The target is a tRNA/rRNA methyltransferase SpoU type domain-containing protein from the Microgenomates group.

Target sequence: MKLDAKQLRITKPSDEQLAKIIRKPLWIVLDNVLDTYNIGGIFRLAEATTASGVILCGGSETPPSSRIHKAAVGTEEWVPWRYFSSAKEALLELKSQHSELQIIAVEQDKAAVDLDKLNGLIDLGRPVAIVVGHETEGVSREVLDMADMIVEIPMWGVNKSLNVIVSTAIVAYQVLHGGKGSVNRFSLW

Starting minibinder sequence: SAQFLPSQRGSAEYFYKNGLMSAEGFARAMRKVDAFGRISDSLDDDAEQEAFLDVLSDIYDLVEN

Computed backbone of the complex, before any changes:
């Protein structure tokens, strides 16, 4: 069952619809993402991917928030979320709950690998935390130091950066698609 | 406000080139990006941001399940 943005602005899913959601072992961790527009867009992404949660860290604003609500079209009301004072603390907690957790930081860094190689470098089927960071300062160094993988998205034009919502979406769908056996899915191979 | 069109186009292209989106889905995604591009300069900032997020959600719906 799907509701478009216009429907979500005026209608909340029923408890029965929400109970049918099977959440993937995927968390999106916001390391000081400040712009409520970006936070709301991430909630829409977490809803679309059926992620297990959005983790808001440090200076990130949390629900309830009218600005987040407007951008998220209400998705923050049924997508699970938690707050931590730092992304490091959040990731340590997630690892304590999911010992197989793979931490992927999205950042342009000298240790980063191209996203194209992601599925060859992660253990498909294990829990994943995707960490994205401050709109101008990126993911904190302490998080980059604890990540199992740092990925960067190839840029095709003169634009040197992507909006944090878009970069998160690209990585999330790559992870989820690879975990579902993408080779068999397309029958190309 | 950030520049939106390269990000929308880039995400749809990435999904298609990496087998996450069918050719039909990609054509539909690009039509939505193009439609946004035709009206985005006439929208105020809030409306532009909302339309950008709506297009991204539509693109996500076109990714293969």
């Amino acid at each position: 069952m799907k509701l478009d943005a216009k429907q979500l602005r005026i209608t909340k899913p029923s408890d029965e619809q929400l109970a049918k959601i099977i959440r993937k072992p995927l968390w999106i961790v916001l390391d000081n993402v400040l712009d409520t527009y970006n936070i709301g867009g991430i909630f829409r992404l977490a809803e679309a991917t059926t992620a297990s949660g959005v983790i808001l860290c440090g200076g990130s604003e949390t629900p309830p928030s009218s600005r987040i609500h407007k951008a998220a079209v209400g998705t923050e009301e049924w997508v699970p979320w938690r707050y931590f004072s730092s992304a490091k603390e959040a990731l340590l907690e997630l690892k304590s709950q999911h010992s197989e957790l793979q931490i992927i930081a999205v950042e342009q860094d000298k240790a980063a690998v191209d996203l194209d190689k992601l599925n060859g470098l992660i253990d498909l089927g294990r829990p994943v935390a995707i960490v994205v960071g401050h709109e101008t300062e990126g993911v904190s160094r302490e998080v980059l130091d604890m990540a199992d993988m740092i990925v960067e998205i190839p840029m095709w034009g003169v634009n040197k950066s992507l909006n944090v919502i878009v970069s998160t979406a690209i990585v999330a769908y790559q992870v989820l698609h690879g975990g579902k056996g993408s080779v068999n899915r397309f029958s190309l191979w | 406000s950030a520049q939106f069109l390269p990000s929308q186009r880039g995400s749809a292209e990435y999904f298609y080139k990496n087998g996450l989106m069918s050719a039909e889905g990609f054509a539909r995604a690009m039509r939505k990006v193009d439609a946004f591009g035709r009206i985005s300069d006439s929208l105020d900032d809030d409306a532009e941001q909302e339309a950008f997020l709506d297009v991204l959600s539509d693109i996500y719906d076109l990714v293969e399940n």

Every structure and outcome here comes from prediction, not from measurement.

The first trial puts asparagine in place of Phe4 and histidine in place of Pro6, both in the binder's first helix, and predicted affinity rises sharply. Phe4 only grazes target Tyr37, and Pro6 target Asn159. Their replacements make equally light contact, Asn4 with target Asn163 and His6 with target Trp156. In the binder's third helix, Phe52 now rests against target Asn163 and Leu56 against target Ile165, while Leu53 leaves target Tyr37. The gain may come from better seating of that helix, though neither mutation can be credited alone. This variant becomes the incumbent, the design to build on and beat.

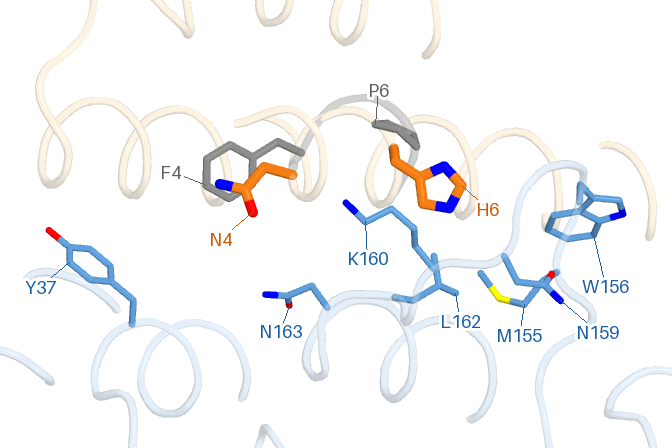
Asparagine in place of Phe4 and histidine in place of Pro6, with old side chains in gray, new ones in orange, and target residues, including Tyr37, Trp156, Asn159 and Asn163, in blue. Only one of the repeated predictions is pictured each time, with dashes for its possible hydrogen bonds; the description keeps to bonds found in a majority of the models.

With tyrosine in place of Lys17 and aspartate in place of Glu64, the modelled interaction gets weaker. Lys17, in the first helix, has no lasting partner, whereas Tyr17 lies against target Phe186. Near the binder's C terminus, a faint contact between Glu64 and target His177 becomes a backbone hydrogen bond from Asp64. Binder Phe15, however, loses its contact with target Ile170. That loss may outweigh the additions, but the two mutations cannot be separated, and both are dropped.

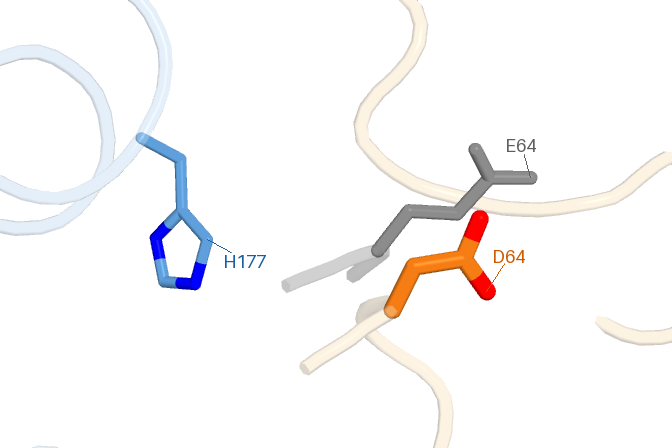
Aspartate in place of Glu64, beside target His177.

Next comes phenylalanine in place of Tyr60, in the third helix, and predicted affinity decreases. The tyrosine sits among target Leu45, Ala48, Ala169 and Tyr173. Phenylalanine keeps these neighbours except Ala48, and binder His6 picks up target Asn159. Since only a hydroxyl is removed, the longer reach of tyrosine may fill this site better in the current pose. Tyr60 stays.

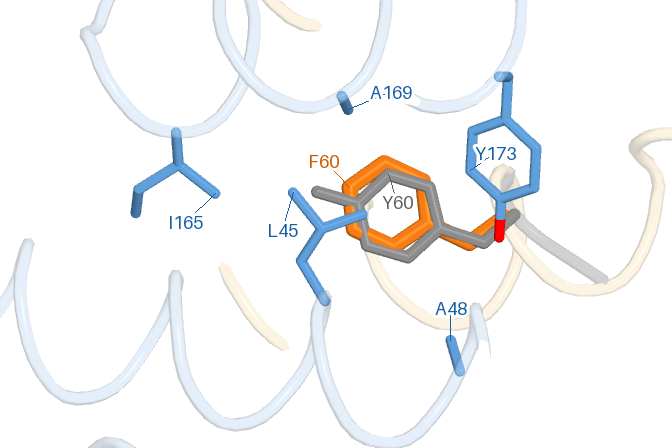
Phenylalanine in place of Tyr60, among target Leu45, Ala48, Ala169 and Tyr173.

Valine in place of Gly10, in the first helix, makes the modelled interaction stronger. Glycine just brushes target Trp156, while valine sets a hydrophobic side chain against target Leu162. The binder also shifts: its Gln3 gains a hydrogen bond to target Ser161 and its Ser11 meets target Val166, while its Phe15 parts from target Ile170 and its Asp61 loses a salt bridge to target Lys2. Filling the space beside a nonpolar target residue is a plausible reason for the gain, although the new pose may contribute. Val10 joins the incumbent.

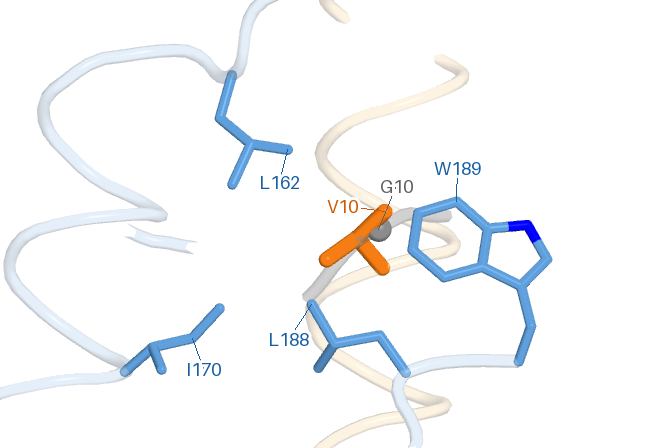
Valine in place of Gly10, with target Leu162, Ile170, Leu188 and Trp189.

Glutamate in place of Arg28 leaves predicted affinity about the same. This position is in the binder's second helix, and neither side chain makes sustained contact with the target, which probably explains why reversing the charge matters so little. The incumbent keeps its arginine.

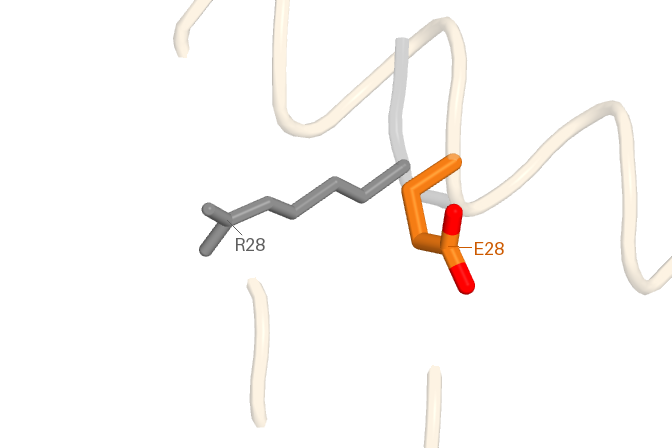
Glutamate in place of Arg28, with no target residue near enough to show.

When alanine goes in place of Lys17, the modelled interaction is essentially unchanged. Neither residue engages the target consistently, so the long, charged side chain seems to contribute little in this design. The mutation is not carried forward.

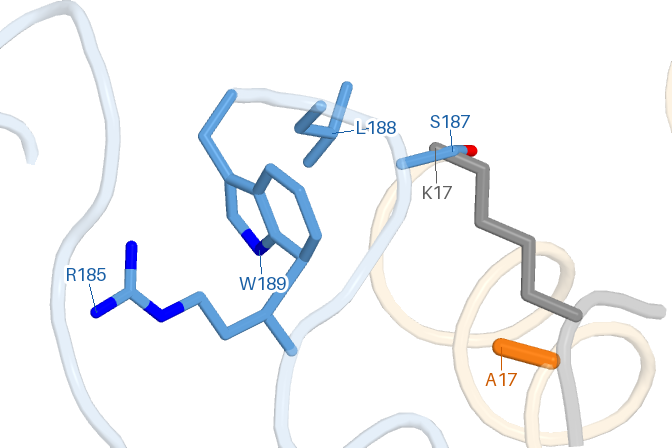
Alanine in place of Lys17, near target Arg185, Ser187, Leu188 and Trp189.

The next trial has leucine in place of Ser11, in the first helix, and predicted affinity increases. Both residues contact target Val166, but leucine offers a larger, nonpolar surface that should suit a valine better than a small polar side chain does. Farther along the helix in either direction, binder Asn4 gains a hydrogen bond to target Asn163, and binder Asn18 settles against target Gly179. Leu11 is kept, alongside Asn4, His6 and Val10.

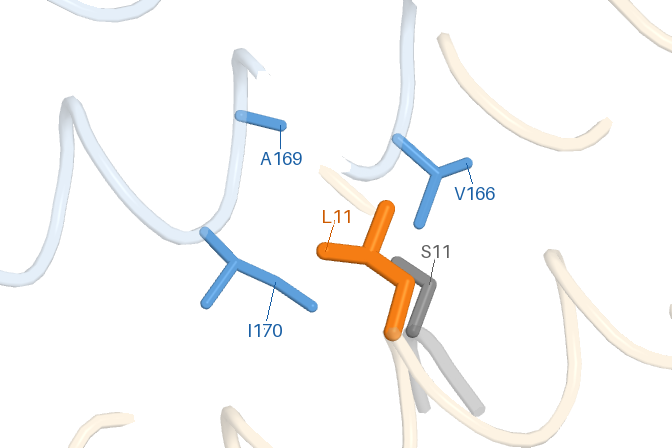
Leucine in place of Ser11, with target Val166, Ala169 and Ile170.

Lysine in place of Gln49 is paired with phenylalanine in place of Tyr60, and predicted affinity holds about level. Lys49, in the third helix, preserves the glutamine's contact with target Tyr37 and adds a salt bridge to target Asp35. In this incumbent Tyr60 lies against target Arg44, Leu45 and Ala48, and Phe60 trades Arg44 for Ala169 and Tyr173. Binder Leu53 gains a backbone hydrogen bond to target Arg44, and binder Asn18 loses target Gly179. The salt bridge might offset a cost of phenylalanine, or phenylalanine might be better tolerated since the pose moved. This trial cannot tell which, and neither mutation is kept.

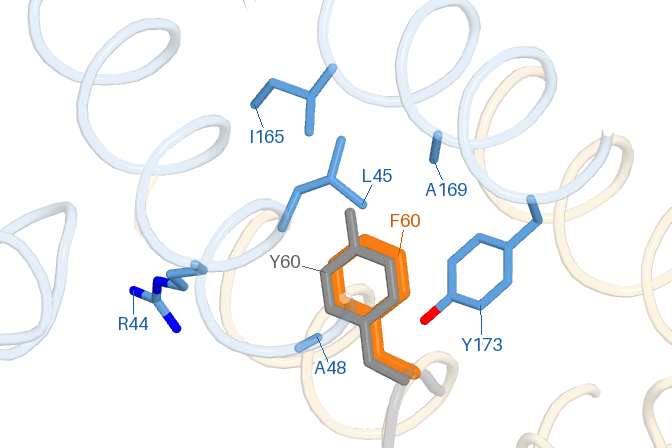
Phenylalanine in place of Tyr60, with target Arg44, Leu45, Ala48, Ala169 and Tyr173.

With arginine in place of Leu11 and phenylalanine in place of Tyr14, predicted affinity falls steeply. In the incumbent's first helix, Leu11 covers target Val166, while Tyr14 lies against target Ile170 and Val183 and hydrogen bonds to both the side chain and backbone of target Gln174. The variant cannot be placed reliably on the target, so its contacts are unknown. Arginine would bring charge to a hydrophobic patch, and phenylalanine lacks the hydrogen-bonding hydroxyl, so either or both could be responsible. The incumbent stands.

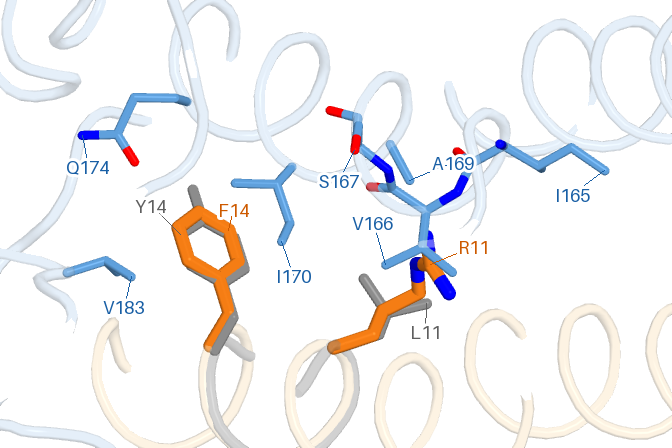
Arginine in place of Leu11 and phenylalanine in place of Tyr14, overlaid on the incumbent's pose, with target Val166, Ile170, Gln174 and Val183.

Glutamate in place of Gln3, together with glutamate in place of Ala23, makes no appreciable difference to the modelled interaction. At the start of the first helix, Glu3 retains the glutamine's hydrogen bond to target Ser161 and its contact with target Leu162, adding a bond to the backbone of target Asn163. Position 23, in the second helix, has no regular partner either way. Again binder Leu53 gains its backbone bond to target Arg44 and binder Asn18 leaves target Gly179. The similar shapes of glutamate and glutamine may let them do the same job. Both mutations are set aside.

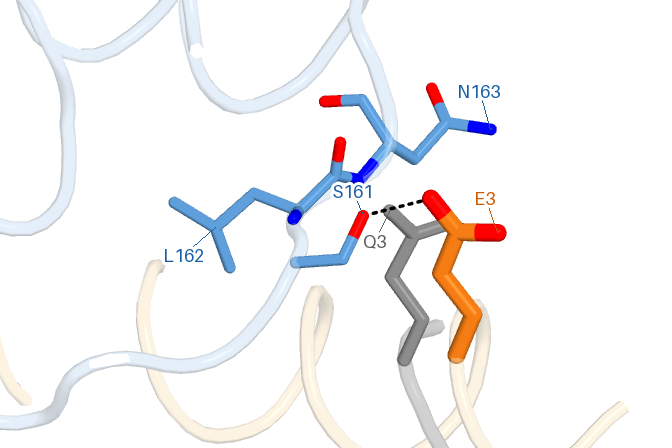
Glutamate in place of Gln3, beside target Ser161, Leu162 and Asn163.

Putting glutamate in place of Asp61, late in the third helix, leaves predicted affinity roughly where it is. Aspartate forms a salt bridge with target Arg44, whereas the longer glutamate finds no stable partner, and the contact between binder Asn18 and target Gly179 also goes. The bridge appears to be worth little, as is common for charge pairs exposed to water. Asp61 remains.

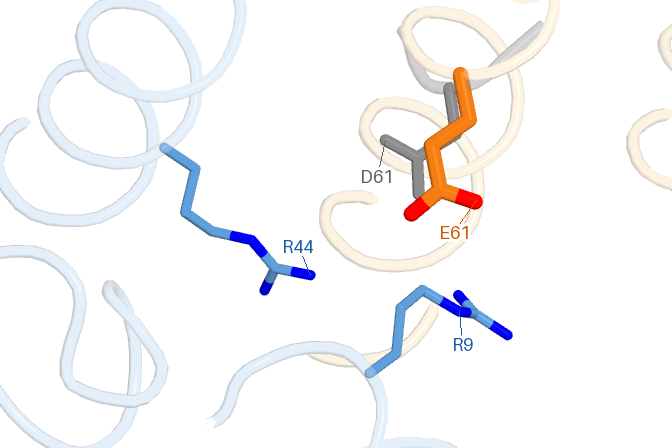
Glutamate in place of Asp61, with target Arg9 and Arg44.

With glycine in place of Leu56, the modelled interaction stays about as strong. Leucine reaches from the middle of the third helix to target Ile165 and Val166, and glycine holds neither. Binder Phe52 now contacts target Val166 and binder Leu53 makes its backbone bond to target Arg44, while binder Asn18 loses target Gly179. Phe52 may partly compensate, but the contacts do not fully explain why a poor helix former with no side chain is tolerated. The incumbent keeps Leu56.

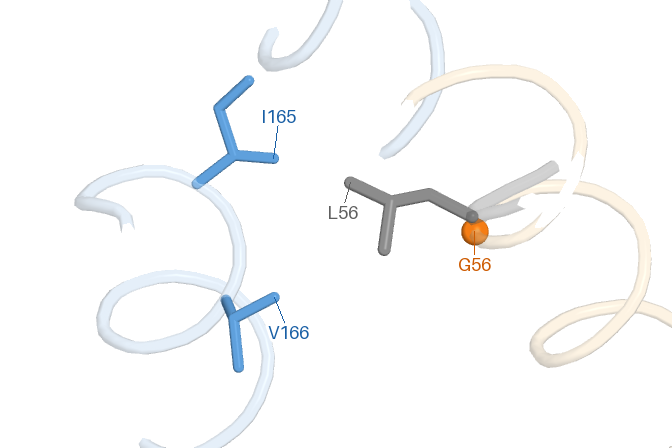
Glycine in place of Leu56, opposite target Ile165 and Val166.

Another trial in the third helix combines phenylalanine in place of Asp46 with valine in place of Leu53, and predicted affinity falls. Asp46 both touches and hydrogen bonds to target Tyr37, while Phe46 lies against target Tyr37 and Lys70 without that bond. Leu53 contacts target Ala71, whereas Val53 meets target Gly41 and Arg44. Binder His6 gains target Asn159, but binder Leu11, Asn18 and Glu50 lose their packing against target Val166, Gly179 and Tyr37, respectively. The cost could lie in the missing hydrogen bond or in these wider losses, and it cannot be assigned to one mutation. Neither is kept.

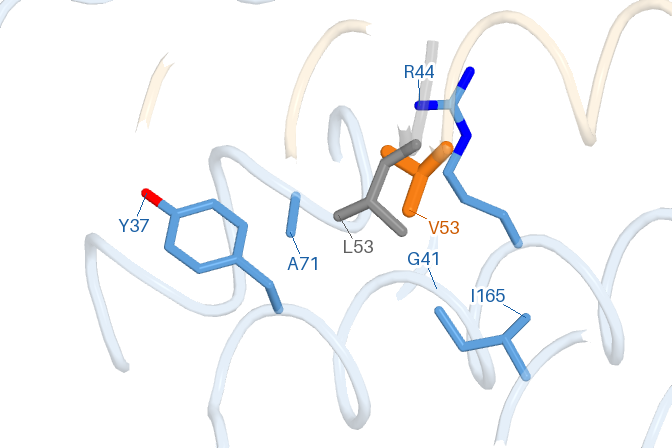
Valine in place of Leu53, with target Tyr37, Gly41, Arg44 and Ala71.

Proline in place of Tyr60 makes the modelled interaction much weaker. The ring's contacts with target Arg44, Leu45 and Ala48 give way to a glancing touch on target Tyr173. The binder moves, and although its Tyr14 reaches target Leu115, its Asn4 loses the bond to target Asn163, and its Asp46 and Glu50 no longer rest on target Tyr37. Proline probably both empties the site and distorts the helix, since it lacks a backbone amide hydrogen. Tyr60 is retained.

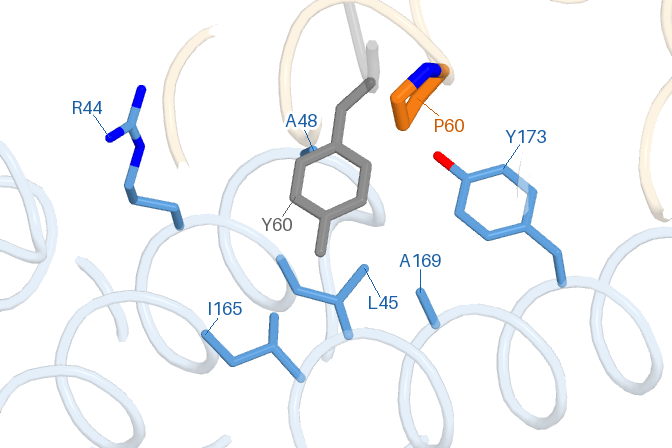
Proline in place of Tyr60, with target Arg44, Leu45, Ala48 and Tyr173.

With tryptophan in place of Gln3 and tyrosine in place of Asp46, predicted affinity decreases. Trp3 keeps the contact with target Leu162, adds target Asn163, and bonds to the backbone of target Ser161 instead of its side chain. Tyr46 loses the aspartate's hold on target Tyr37 and finds no substitute. In the altered pose, binder Tyr14 gains target Leu115 but loses its bond to the backbone of target Gln174, and binder Asn18 and Glu50 slip off target Gly179 and Tyr37, respectively. The bulky rings may unsettle the fit, though their separate effects are unknown. Both are dropped.

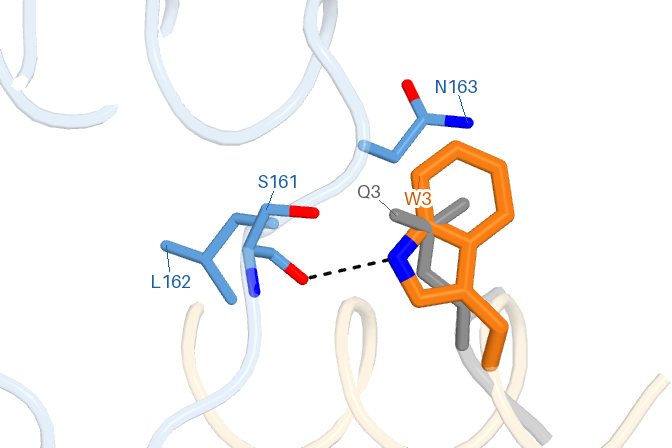
Tryptophan in place of Gln3, beside target Ser161, Leu162 and Asn163.

The best design overall has asparagine in place of Phe4, histidine in place of Pro6, valine in place of Gly10 and leucine in place of Ser11. Its predicted affinity is far above that of the start, and its interface is modelled with confidence.

Final sequence: SAQNLHSQRVLAEYFYKNGLMSAEGFARAMRKVDAFGRISDSLDDDAEQEAFLDVLSDIYDLVEN

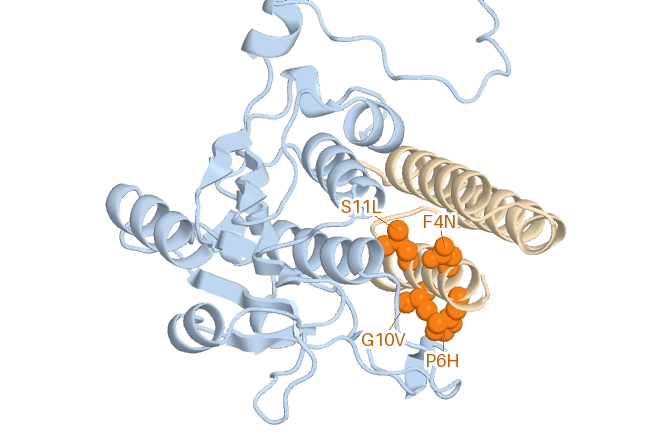
The whole final complex, with the target in pale blue, the binder in pale orange, and side chains that differ from the start as orange spheres.

For this target, the predictions favor a binder that engages through its first and third helices. The first helix does best with nonpolar side chains at positions 10 and 11, valine against target Trp156 and Leu162 and leucine against target Val166. Around them, binder Gln3, Asn4 and Tyr14 hydrogen bond to target Ser161, Asn163 and Gln174, respectively, with Asn4 and His6 supported only as a pair. In the third helix, the predictions favor an aromatic ring at position 60 against target Leu45 and Ala48, with tyrosine the safer choice. They also favor keeping the combination of hydrogen-bonding Asp46 by target Tyr37 and aliphatic Leu53 by target Ala71.

Binder positions 17, 28, 56 and 61 tolerate the single mutations tried. The predictions argue most strongly against proline at 60 and against arginine at 11 combined with phenylalanine at 14. They also disfavor tyrosine at 17 paired with aspartate at 64, and both variants with an aromatic ring at 46, although each of those carries a second mutation.